Biochemist: The target is an Arm DNA-binding domain-containing protein from Bacillota: MKAEKDLKTGKWLIQYRYTDWQGNRKKSTKRGFNTKREAEEWLRQFLLSQSCDFNMKFSNFIDLYFKDCEARLKRNMVLNKKYIVDLKILPYFGNKKMNEITPANIREWQNILIGKGYEPTYLKTINNQLTAIFNHAMNLYGLQSNHCHKVGSGPMSRIRTN

The starting nanobody, numbered sequentially along its chain, is: EVQLLESGGGEVQPGGSLRLSCAASGFSSSDYSMSWYRQAPGKQREWVSIIYNLGVTKYAESVKGRFTISRDNAKNTLYLQMSSLRAEDTAVYYCARAEKQELDDPRPKPDYWGQGTLVTVKP

The predicted pose of the binder on its target:
Amino acid sequence: MKAEKDLKTGKWLIQYRYTDWQGNRKKSTKRGFNTKREAEEWLRQFLLSQSCDFNMKFSNFIDLYFKDCEARLKRNMVLNKKYIVDLKILPYFGNKKMNEITPANIREWQNILIGKGYEPTYLKTINNQLTAIFNHAMNLYGLQSNHCHKVGSGPMSRIRTN
Amino acid sequence: EVQLLESGGGEVQPGGSLRLSCAASGFSSSDYSMSWYRQAPGKQREWVSIIYNLGVTKYAESVKGRFTISRDNAKNTLYLQMSSLRAEDTAVYYCARAEKQELDDPRPKPDYWGQGTLVTVKP
């Protein structure tokens, strides 16, 4: 957590613990930072990357997503997003790990919603919420790909009212 | 072990208020949809209110505007604030945890129940 100055080099180091890809707790040291702040920021980004890449359930990521939304969006907008996520997204995705969601999963979810008979613009709105969640994960937390882009919103976005 | 323990029931006059509590253990209540049901003497158990994972709430028509469901994640506790109570609100009130929610299912089936707390509104 806290950086220390290496008296031999005058550079900063930081010691930390993490869980590796096999689930083992490890201790490591990263050295060579010019400032204390650089060392601490590096560790924060490293721990966020580890959390998002391996074991975070979709439901746990949703908590992070809405903390950001609550800080940036009007309350009514956040409530509308929460309604869609609670009823249309979390029941399918909530227990799945972020890095294990596949294009086939997304296609299946879309097909279930298409079968519900919603207006096409509402289906697009629902799909856009999932896309926004994955884009948030990619852009801010280092998730490797957005599976919504691979599947597309084609059937949902192209459904006509007639 | 999953446990739900209701409290806060009692006698109240018409127009009065009560706050029911449901202490949850063995799971995090924020990971599940949580609901209140009630059963009046000689009647079937009926749904009263639900709070979903992210805090969206829904109410039975008979209690809208009078009852408020809420959750305190730090205490792992579900609440039902009841106001403007009427004689027909007399019932045993049950806390329930929803089974795994199906997509777009507004009232998922409960998988665990508390033992209930009696609310009596004097006629």
């Amino acid at each position: 957590m806290k950086a220390e100055k290496d008296l031999k080099t005058g550079k900063w180091l930081i010691q930390y613990r993490y869980t590796d890809w096999q689930g083992n707790r490890k201790k490591s040291t990263k050295r060579g930072f010019n400032t204390k702040r650089e060392a601490e920021e590096w560790l924060r980004q490293f721990l966020l990357s580890q959390s998002c890449d391996f074991n975070m359930k979709f439901s746990n990521f949703i908590d992070l997503y809405f903390k950001d939304c609550e800080a940036r969006l009007k309350r009514n907008m956040v409530l509308n997003k929460k309604y869609i996520v609670d009823l249309k997204i979390l029941p399918y995705f909530g227990n799945k790990k972020m890095n294990e969601i596949t294009p086939a999963n997304i296609r299946e979810w879309q097909n279930i919603l298409i079968g519900k008979g919603y207006e096409p613009t509402y289906l697009k709105t629902i799909n856009n919420q999932l896309t926004a969640i994955f884009n948030h994960a990619m852009n801010l937390y280092g998730l490797q790909s957005n599976h919504c882009h691979k599947v597309g919103s084609g059937p949902m976005s192209r459904i006509r009212t007639n | 072990e999953v446990q739900l323990l209701e409290s806060g029931g009692g006698e109240v006059q018409p127009g009065g208020s009560l706050r029911l509590s449901c202490a949850a253990s063995g799971f995090s209540s924020s990971d599940y949809s949580m609901s209140w049901y009630r059963q009046a003497p000689g009647k079937q158990r009926e749904w009263v209110s639900i709070i979903y994972n992210l805090g969206v709430t829904k109410y039975a028509e008979s209690v809208k505007g009078r009852f408020t469901i809420s959750r305190d994640n730090a205490k792992n506790t579900l609440y039902l604030q009841m106001s403007s109570l009427r004689a027909e609100d007399t019932a045993v009130y049950y806390c329930a945890r929803a089974e795994k929610q199906e997509l777009d299912d507004p009232r998922p089936k409960p998988d665990y129940w508390g033992q209930g707390t009696l609310v009596t509104v004097k006629p």

Structural biologist: All structures and binding effects here are computed predictions, not laboratory measurements.

Biochemist: In the binder's CDR2, Tyr52 rests against target Asp86 and Leu87, and Val56 against target Lys82 and Tyr83. Is p.Tyr52Pro + p.Val56Leu neutral for binding?

Structural biologist: No, it's predicted to be very detrimental, and no reliable pose emerges. Proline may remove a useful ring contact and distort the backbone, but either substitution could be responsible.

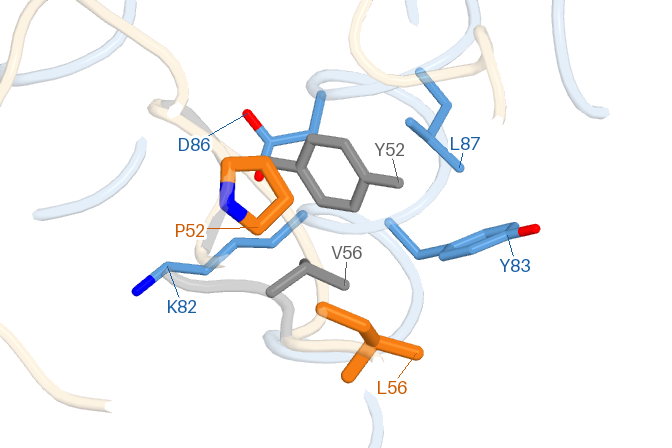
Close-up of p.Tyr52Pro + p.Val56Leu on the earlier pose, with old side chains gray, new ones orange, and target Lys82, Tyr83, Asp86 and Leu87 blue. Here and below, any dashes link polar atoms that lie close in one sampled model; the discussion ignores those that don't recur across predictions.

Biochemist: Asp104 in CDR3 forms a salt bridge with target Lys88 and hydrogen bonds with target Tyr118 and the Leu87 backbone. Does p.Asp104Met enhance binding?

Structural biologist: No, predicted binding is greatly diminished, with no dependable placement. Methionine is uncharged and presumably cannot replace the carboxylate's polar interactions.

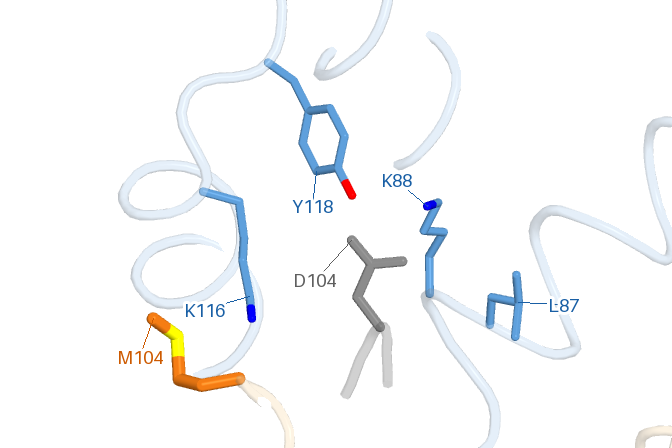
p.Asp104Met on the earlier pose, near target Leu87, Lys88 and Tyr118.

Biochemist: Leu54 in CDR2 nestles among target Ile62, Phe66, Lys82, Val85, Asp86 and Leu90, while binder Val56 meets target Lys82 and Tyr83. Up, down, or flat after p.Leu54Asn + p.Val56Trp?

Structural biologist: Far down in the prediction, without a convincing complex. Polar asparagine probably suits that largely hydrophobic patch poorly, though bulky tryptophan could also interfere.

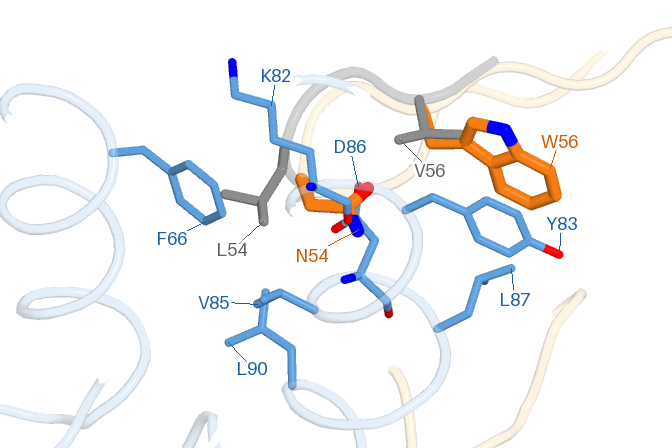
p.Leu54Asn + p.Val56Trp on the earlier pose, near target Phe66, Tyr83 and Leu90.

Biochemist: Binder Tyr52 lies on target Asp86 and Leu87, and Glu102 in CDR3 grazes target Pro91. True or false: p.Tyr52Val + p.Glu102Asp costs some binding.

Structural biologist: True, a large loss is predicted, and the pose is uncertain. I suspect the missing aromatic ring, but this pair doesn't isolate it.

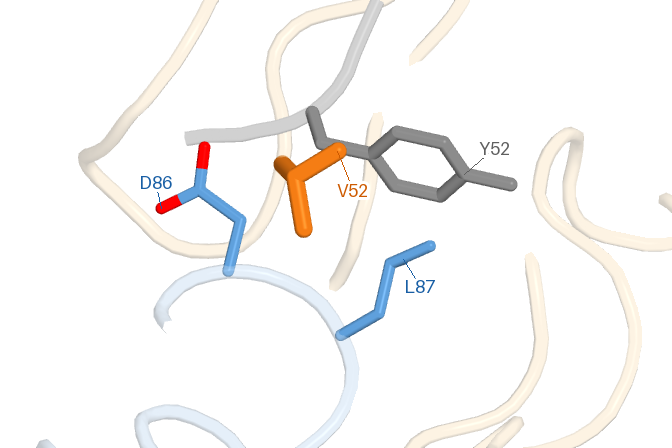
p.Tyr52Val beside target Asp86 and Leu87.

Biochemist: Lys100 in CDR3 has no stable target contact, whereas binder Asp104 holds target Leu87, Lys88 and Tyr118. Does p.Lys100Phe + p.Asp104Gly lose affinity?

Structural biologist: Yes, predicted affinity falls sharply, leaving no trustworthy pose. Losing the carboxylate is a plausible cause, although the phenylalanine may contribute.

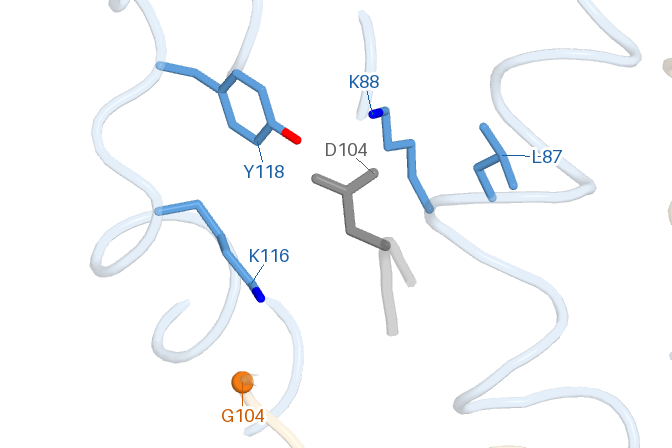
p.Asp104Gly on the earlier pose, near target Leu87, Lys88 and Tyr118.

Biochemist: Asn53 in CDR2 makes a backbone hydrogen bond to target Asp86. Does p.Asn53Arg weaken or strengthen binding?

Structural biologist: It strengthens predicted binding, so this design replaces the starting one as the current lead. The long, positive arginine forms a salt bridge with target Asp63, which likely explains the gain.

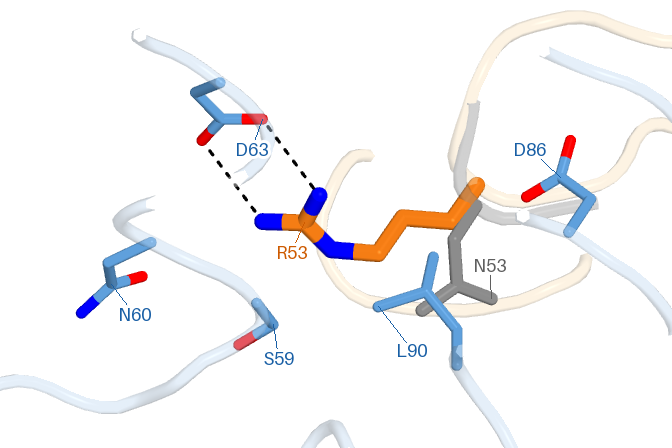
p.Asn53Arg beside target Ser59, Asp63 and Asp86.

Biochemist: Given that bridge to target Asp63, is p.Arg53His a neutral change?

Structural biologist: Yes, roughly neutral as modelled, and the current lead keeps arginine. Histidine hydrogen-bonds to target Asp63 and touches Leu90, while its backbone and that of binder Gly55 bond to target Asp86. These contacts may compensate for the bridge, despite binder Asp31 approaching the like-charged Asp63.

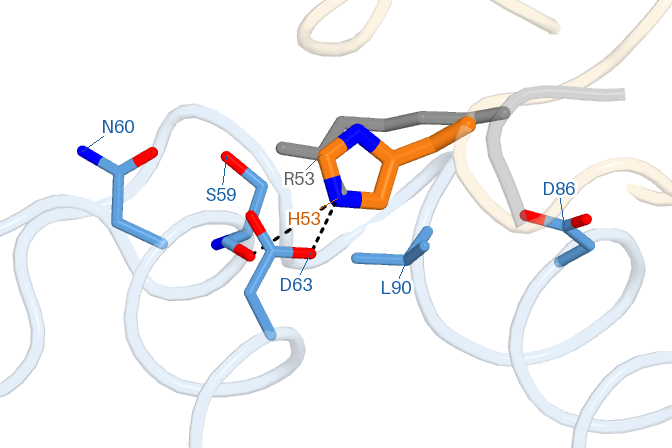
p.Arg53His beside target Asp63, Asp86 and Leu90.

Biochemist: Gln101 in CDR3 leans on target Pro91. Is binding enhanced by p.Gln101Gly?

Structural biologist: No, it's predicted to be essentially unaltered, so glutamine stays. Glycine only brushes Pro91, while binder Arg53 gains a hydrogen bond to the target's Ser59 backbone. The glutamine's packing seems dispensable.

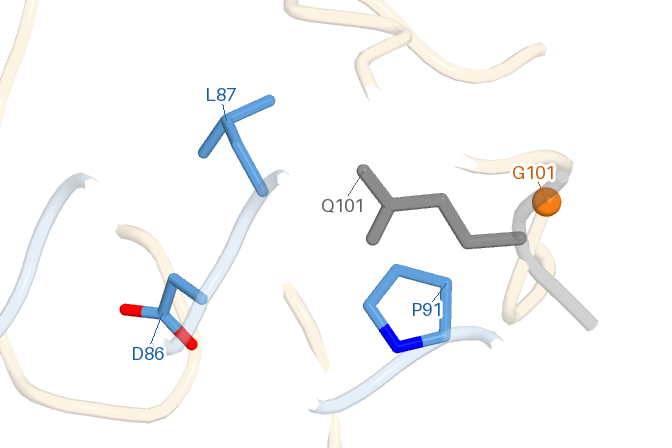
p.Gln101Gly beside target Asp86, Leu87 and Pro91.

Biochemist: Pro106 in CDR3 just skims target Leu87. Is binding up, down, or flat after p.Pro106Ile?

Structural biologist: Up, by the prediction, and this design becomes the current lead. Isoleucine makes no persistent target contact, so contacts don't explain the gain. Replacing a rigid proline might let the loop settle differently.

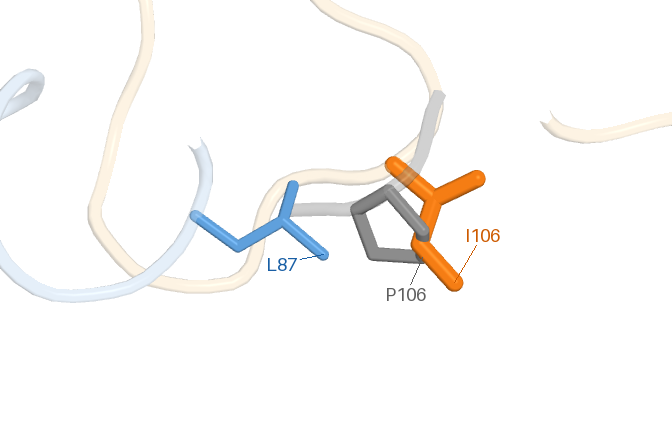
p.Pro106Ile with target Leu87.

Biochemist: Binder Arg53 now engages target Ser59, Asp63 and Asp86. True or false: p.Arg53Ser would sacrifice some binding.

Structural biologist: True, computed binding drops. Serine hydrogen-bonds to Asp86 but loses the other partners. Since arginine and histidine both reach Asp63, while asparagine and serine don't, that reach may matter more than charge alone.

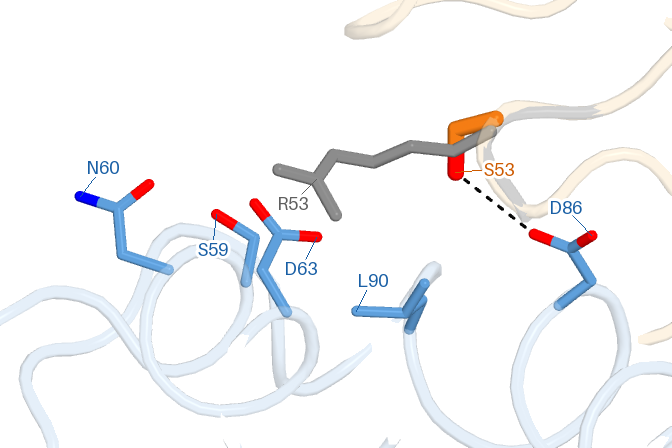
p.Arg53Ser beside target Ser59, Asp63 and Asp86.

Biochemist: Binder Asp104 still bonds with target Leu87, Lys88 and Tyr118. Does the p.Asp104Thr design lose affinity?

Structural biologist: Yes, a loss is predicted. Threonine gives up those bonds and merely grazes target Lys116, and binder Val56 leaves target Lys82. A backbone bond gained between binder Gly55 and target Asp86 apparently cannot compensate.

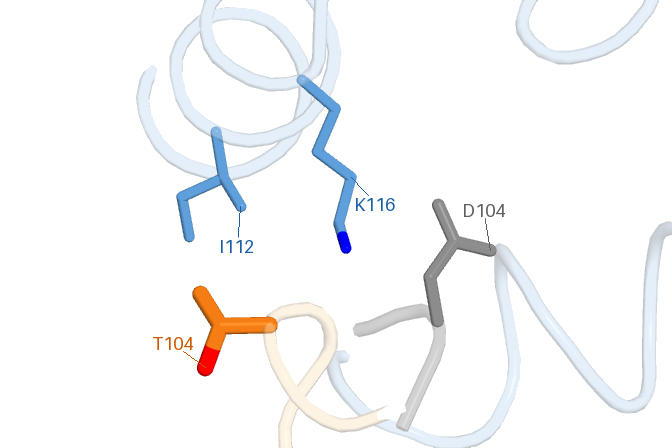
p.Asp104Thr near target Ile112 and Lys116, with the old binder laid onto the new pose.

Biochemist: Serine is a smaller replacement for that same aspartate. Does p.Asp104Ser weaken or strengthen binding?

Structural biologist: It weakens modelled binding. Serine also scarcely reaches target Lys116, and binder Val56 and Leu103 lose target Lys82 and Trp109, respectively. Binder Gly55 picks up target Asp86, and binder Asp105 takes over bonding to target Tyr118, but a hydroxyl seems a poor substitute for the charge facing target Lys88.

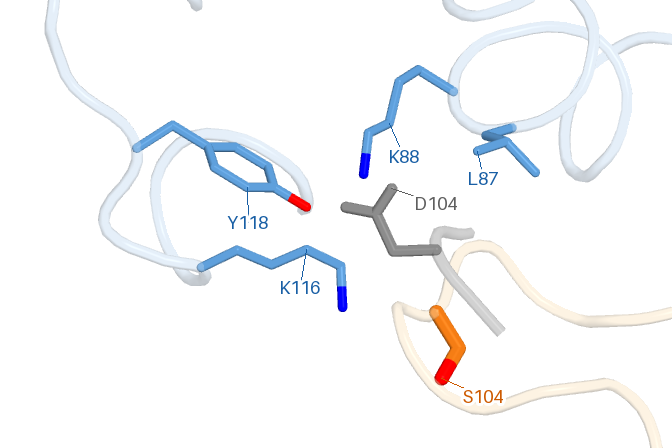
p.Asp104Ser beside target Lys88, Lys116 and Tyr118.

Biochemist: Binder Tyr52 covers target Asp86 and Leu87. Leu103 in CDR3 sits among target Lys88, Pro91, Tyr92, Trp109, Ile112 and Leu113, with a backbone bond to Lys116. Is p.Tyr52Phe + p.Leu103Ile neutral?

Structural biologist: No, it's predicted to be beneficial, and both join the current lead. Phenylalanine keeps the ring's contacts. Isoleucine retains the backbone bond and trades Tyr92 and Trp109 for packing against Lys116, while binder Gly55 gains a backbone bond to target Asp86. The fit may be better, but neither substitution can take sole credit.

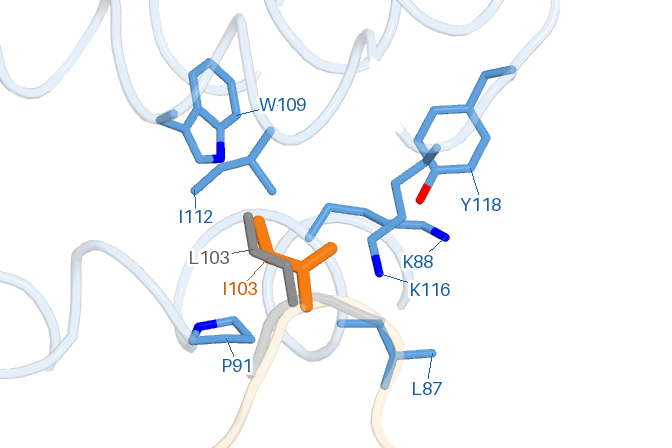
p.Leu103Ile among target Lys88, Pro91, Trp109, Ile112 and Lys116.

Biochemist: Binder Glu102 hardly meets target Pro91. Is binding enhanced by p.Glu102Asp alone?

Structural biologist: No, computed binding is about the same, so glutamate stays. Aspartate is equally peripheral, though binder Gln101 gains a hydrogen bond to the target's Asp86 backbone. This suggests that p.Tyr52Val drove the loss when the two were paired.

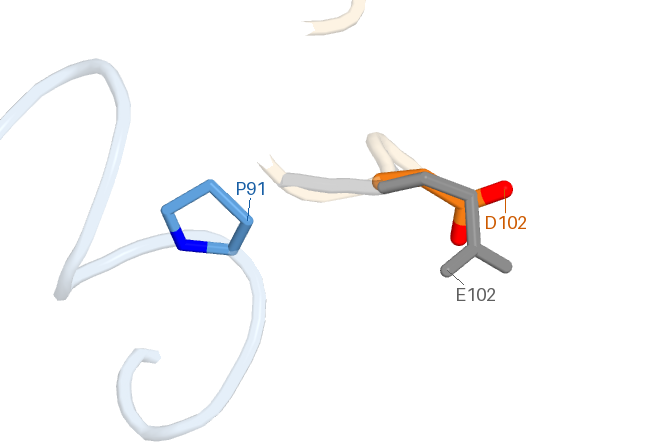
p.Glu102Asp with target Pro91.

Biochemist: Binder Leu54 still occupies the patch around target Ile62, Phe66, Val85 and Leu90. Up, down, or flat after p.Leu54Lys?

Structural biologist: Predicted binding goes steeply down, with no credible pose. Burying a charge among those nonpolar side chains is probably too costly, particularly near target Lys82.

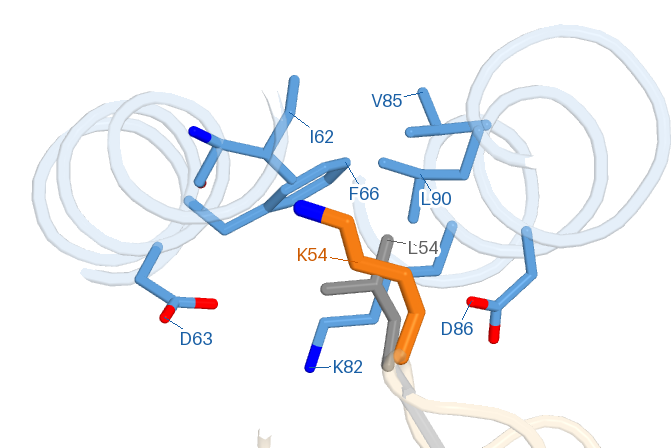
p.Leu54Lys on the earlier pose, among target Ile62, Phe66, Lys82, Val85 and Leu90.

Biochemist: In the current lead, Asp104 retains target Leu87, Lys88 and Tyr118. True or false: p.Asp104Thr costs binding in this background.

Structural biologist: True, and here the predicted loss is large. Threonine only skims Leu87 and Lys88, and binder Ile103 stops packing against target Lys116. Binder Lys58 gains a hydrogen bond and packing with target Tyr83, apparently too little to replace the aspartate's network.

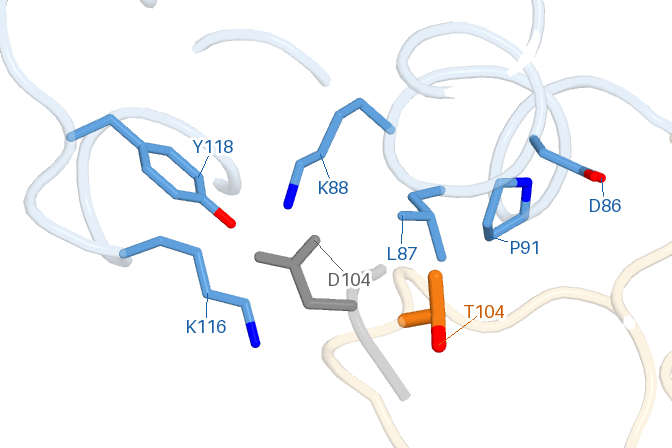
p.Asp104Thr beside target Leu87, Lys88, Lys116 and Tyr118.

Biochemist: Lys58 in CDR2 lightly touches target Tyr83 and Leu87, and binder Asp104 has its usual partners. Does p.Lys58Ile + p.Asp104Tyr lose affinity?

Structural biologist: Yes, expected affinity falls heavily. Isoleucine stays marginal, while tyrosine lies against target Ile112 and Lys116. Binder Ile103 loses its hold on Lys116, and binder Gln101 leaves target Pro91. The bulky ring may displace CDR3, though its effect isn't isolated.

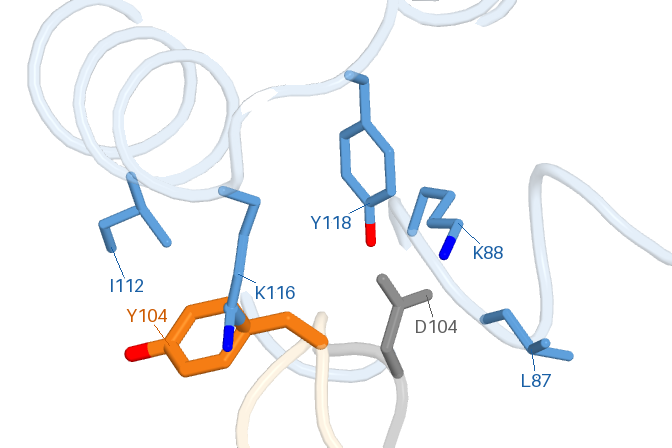
p.Asp104Tyr beside target Lys88, Ile112, Lys116 and Tyr118.

Biochemist: Binder Phe52 rests on target Asp86 and Leu87, and binder Gln101 on target Pro91. Does p.Phe52His + p.Gln101Tyr weaken or strengthen binding?

Structural biologist: It greatly weakens predicted binding, and the placement is unresolved. The more polar histidine may suit Leu87 poorly, or tyrosine may crowd Pro91.

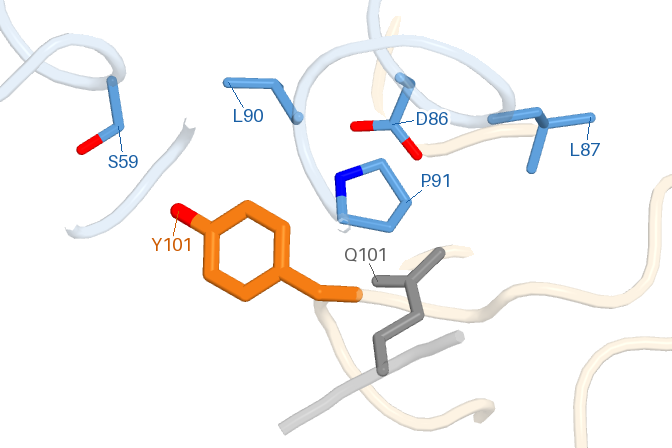
p.Gln101Tyr beside target Asp86, Leu87, Leu90 and Pro91.

Biochemist: Which design is best overall?

Structural biologist: The one carrying p.Tyr52Phe + p.Asn53Arg + p.Leu103Ile + p.Pro106Ile, predicted to bind far better than the start: EVQLLESGGGEVQPGGSLRLSCAASGFSSSDYSMSWYRQAPGKQREWVSIIFRLGVTKYAESVKGRFTISRDNAKNTLYLQMSSLRAEDTAVYYCARAEKQEIDDIRPKPDYWGQGTLVTVKP

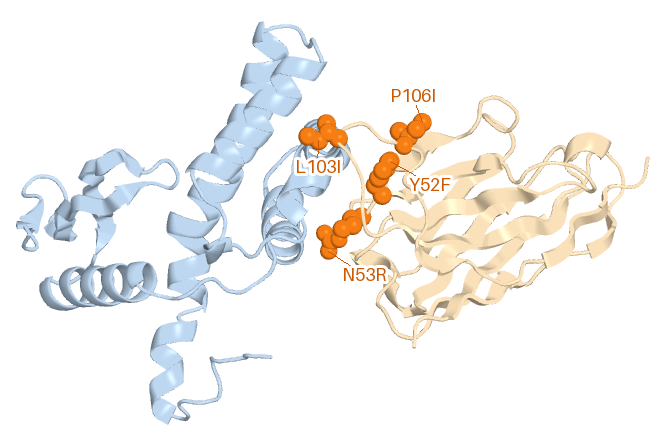
The whole final complex, with the target pale blue, the binder pale orange and side chains that differ from the start as orange spheres.

Biochemist: So what does this target want from a binder?

Structural biologist: The predictions favor hydrophobic packing flanked by polar bonds on a mostly helical site. In CDR2, that means a phenyl ring at 52 against target Leu87, leucine at 54 in the patch around target Phe66, and arginine or histidine at 53 reaching target Asp63. The loop's backbone hydrogen-bonds to target Asp86.

In CDR3, they favor a branched hydrophobic residue at 103 against target Pro91, Ile112 and Leu113, aspartate at 104 for target Lys88 and Tyr118, and isoleucine over proline at 106. Glycine at 101 and aspartate at 102 are tolerated. They argue against putting lysine at 54, shortening 53 to serine or giving up the carboxylate at 104 and, less certainly, against proline, valine or histidine at 52.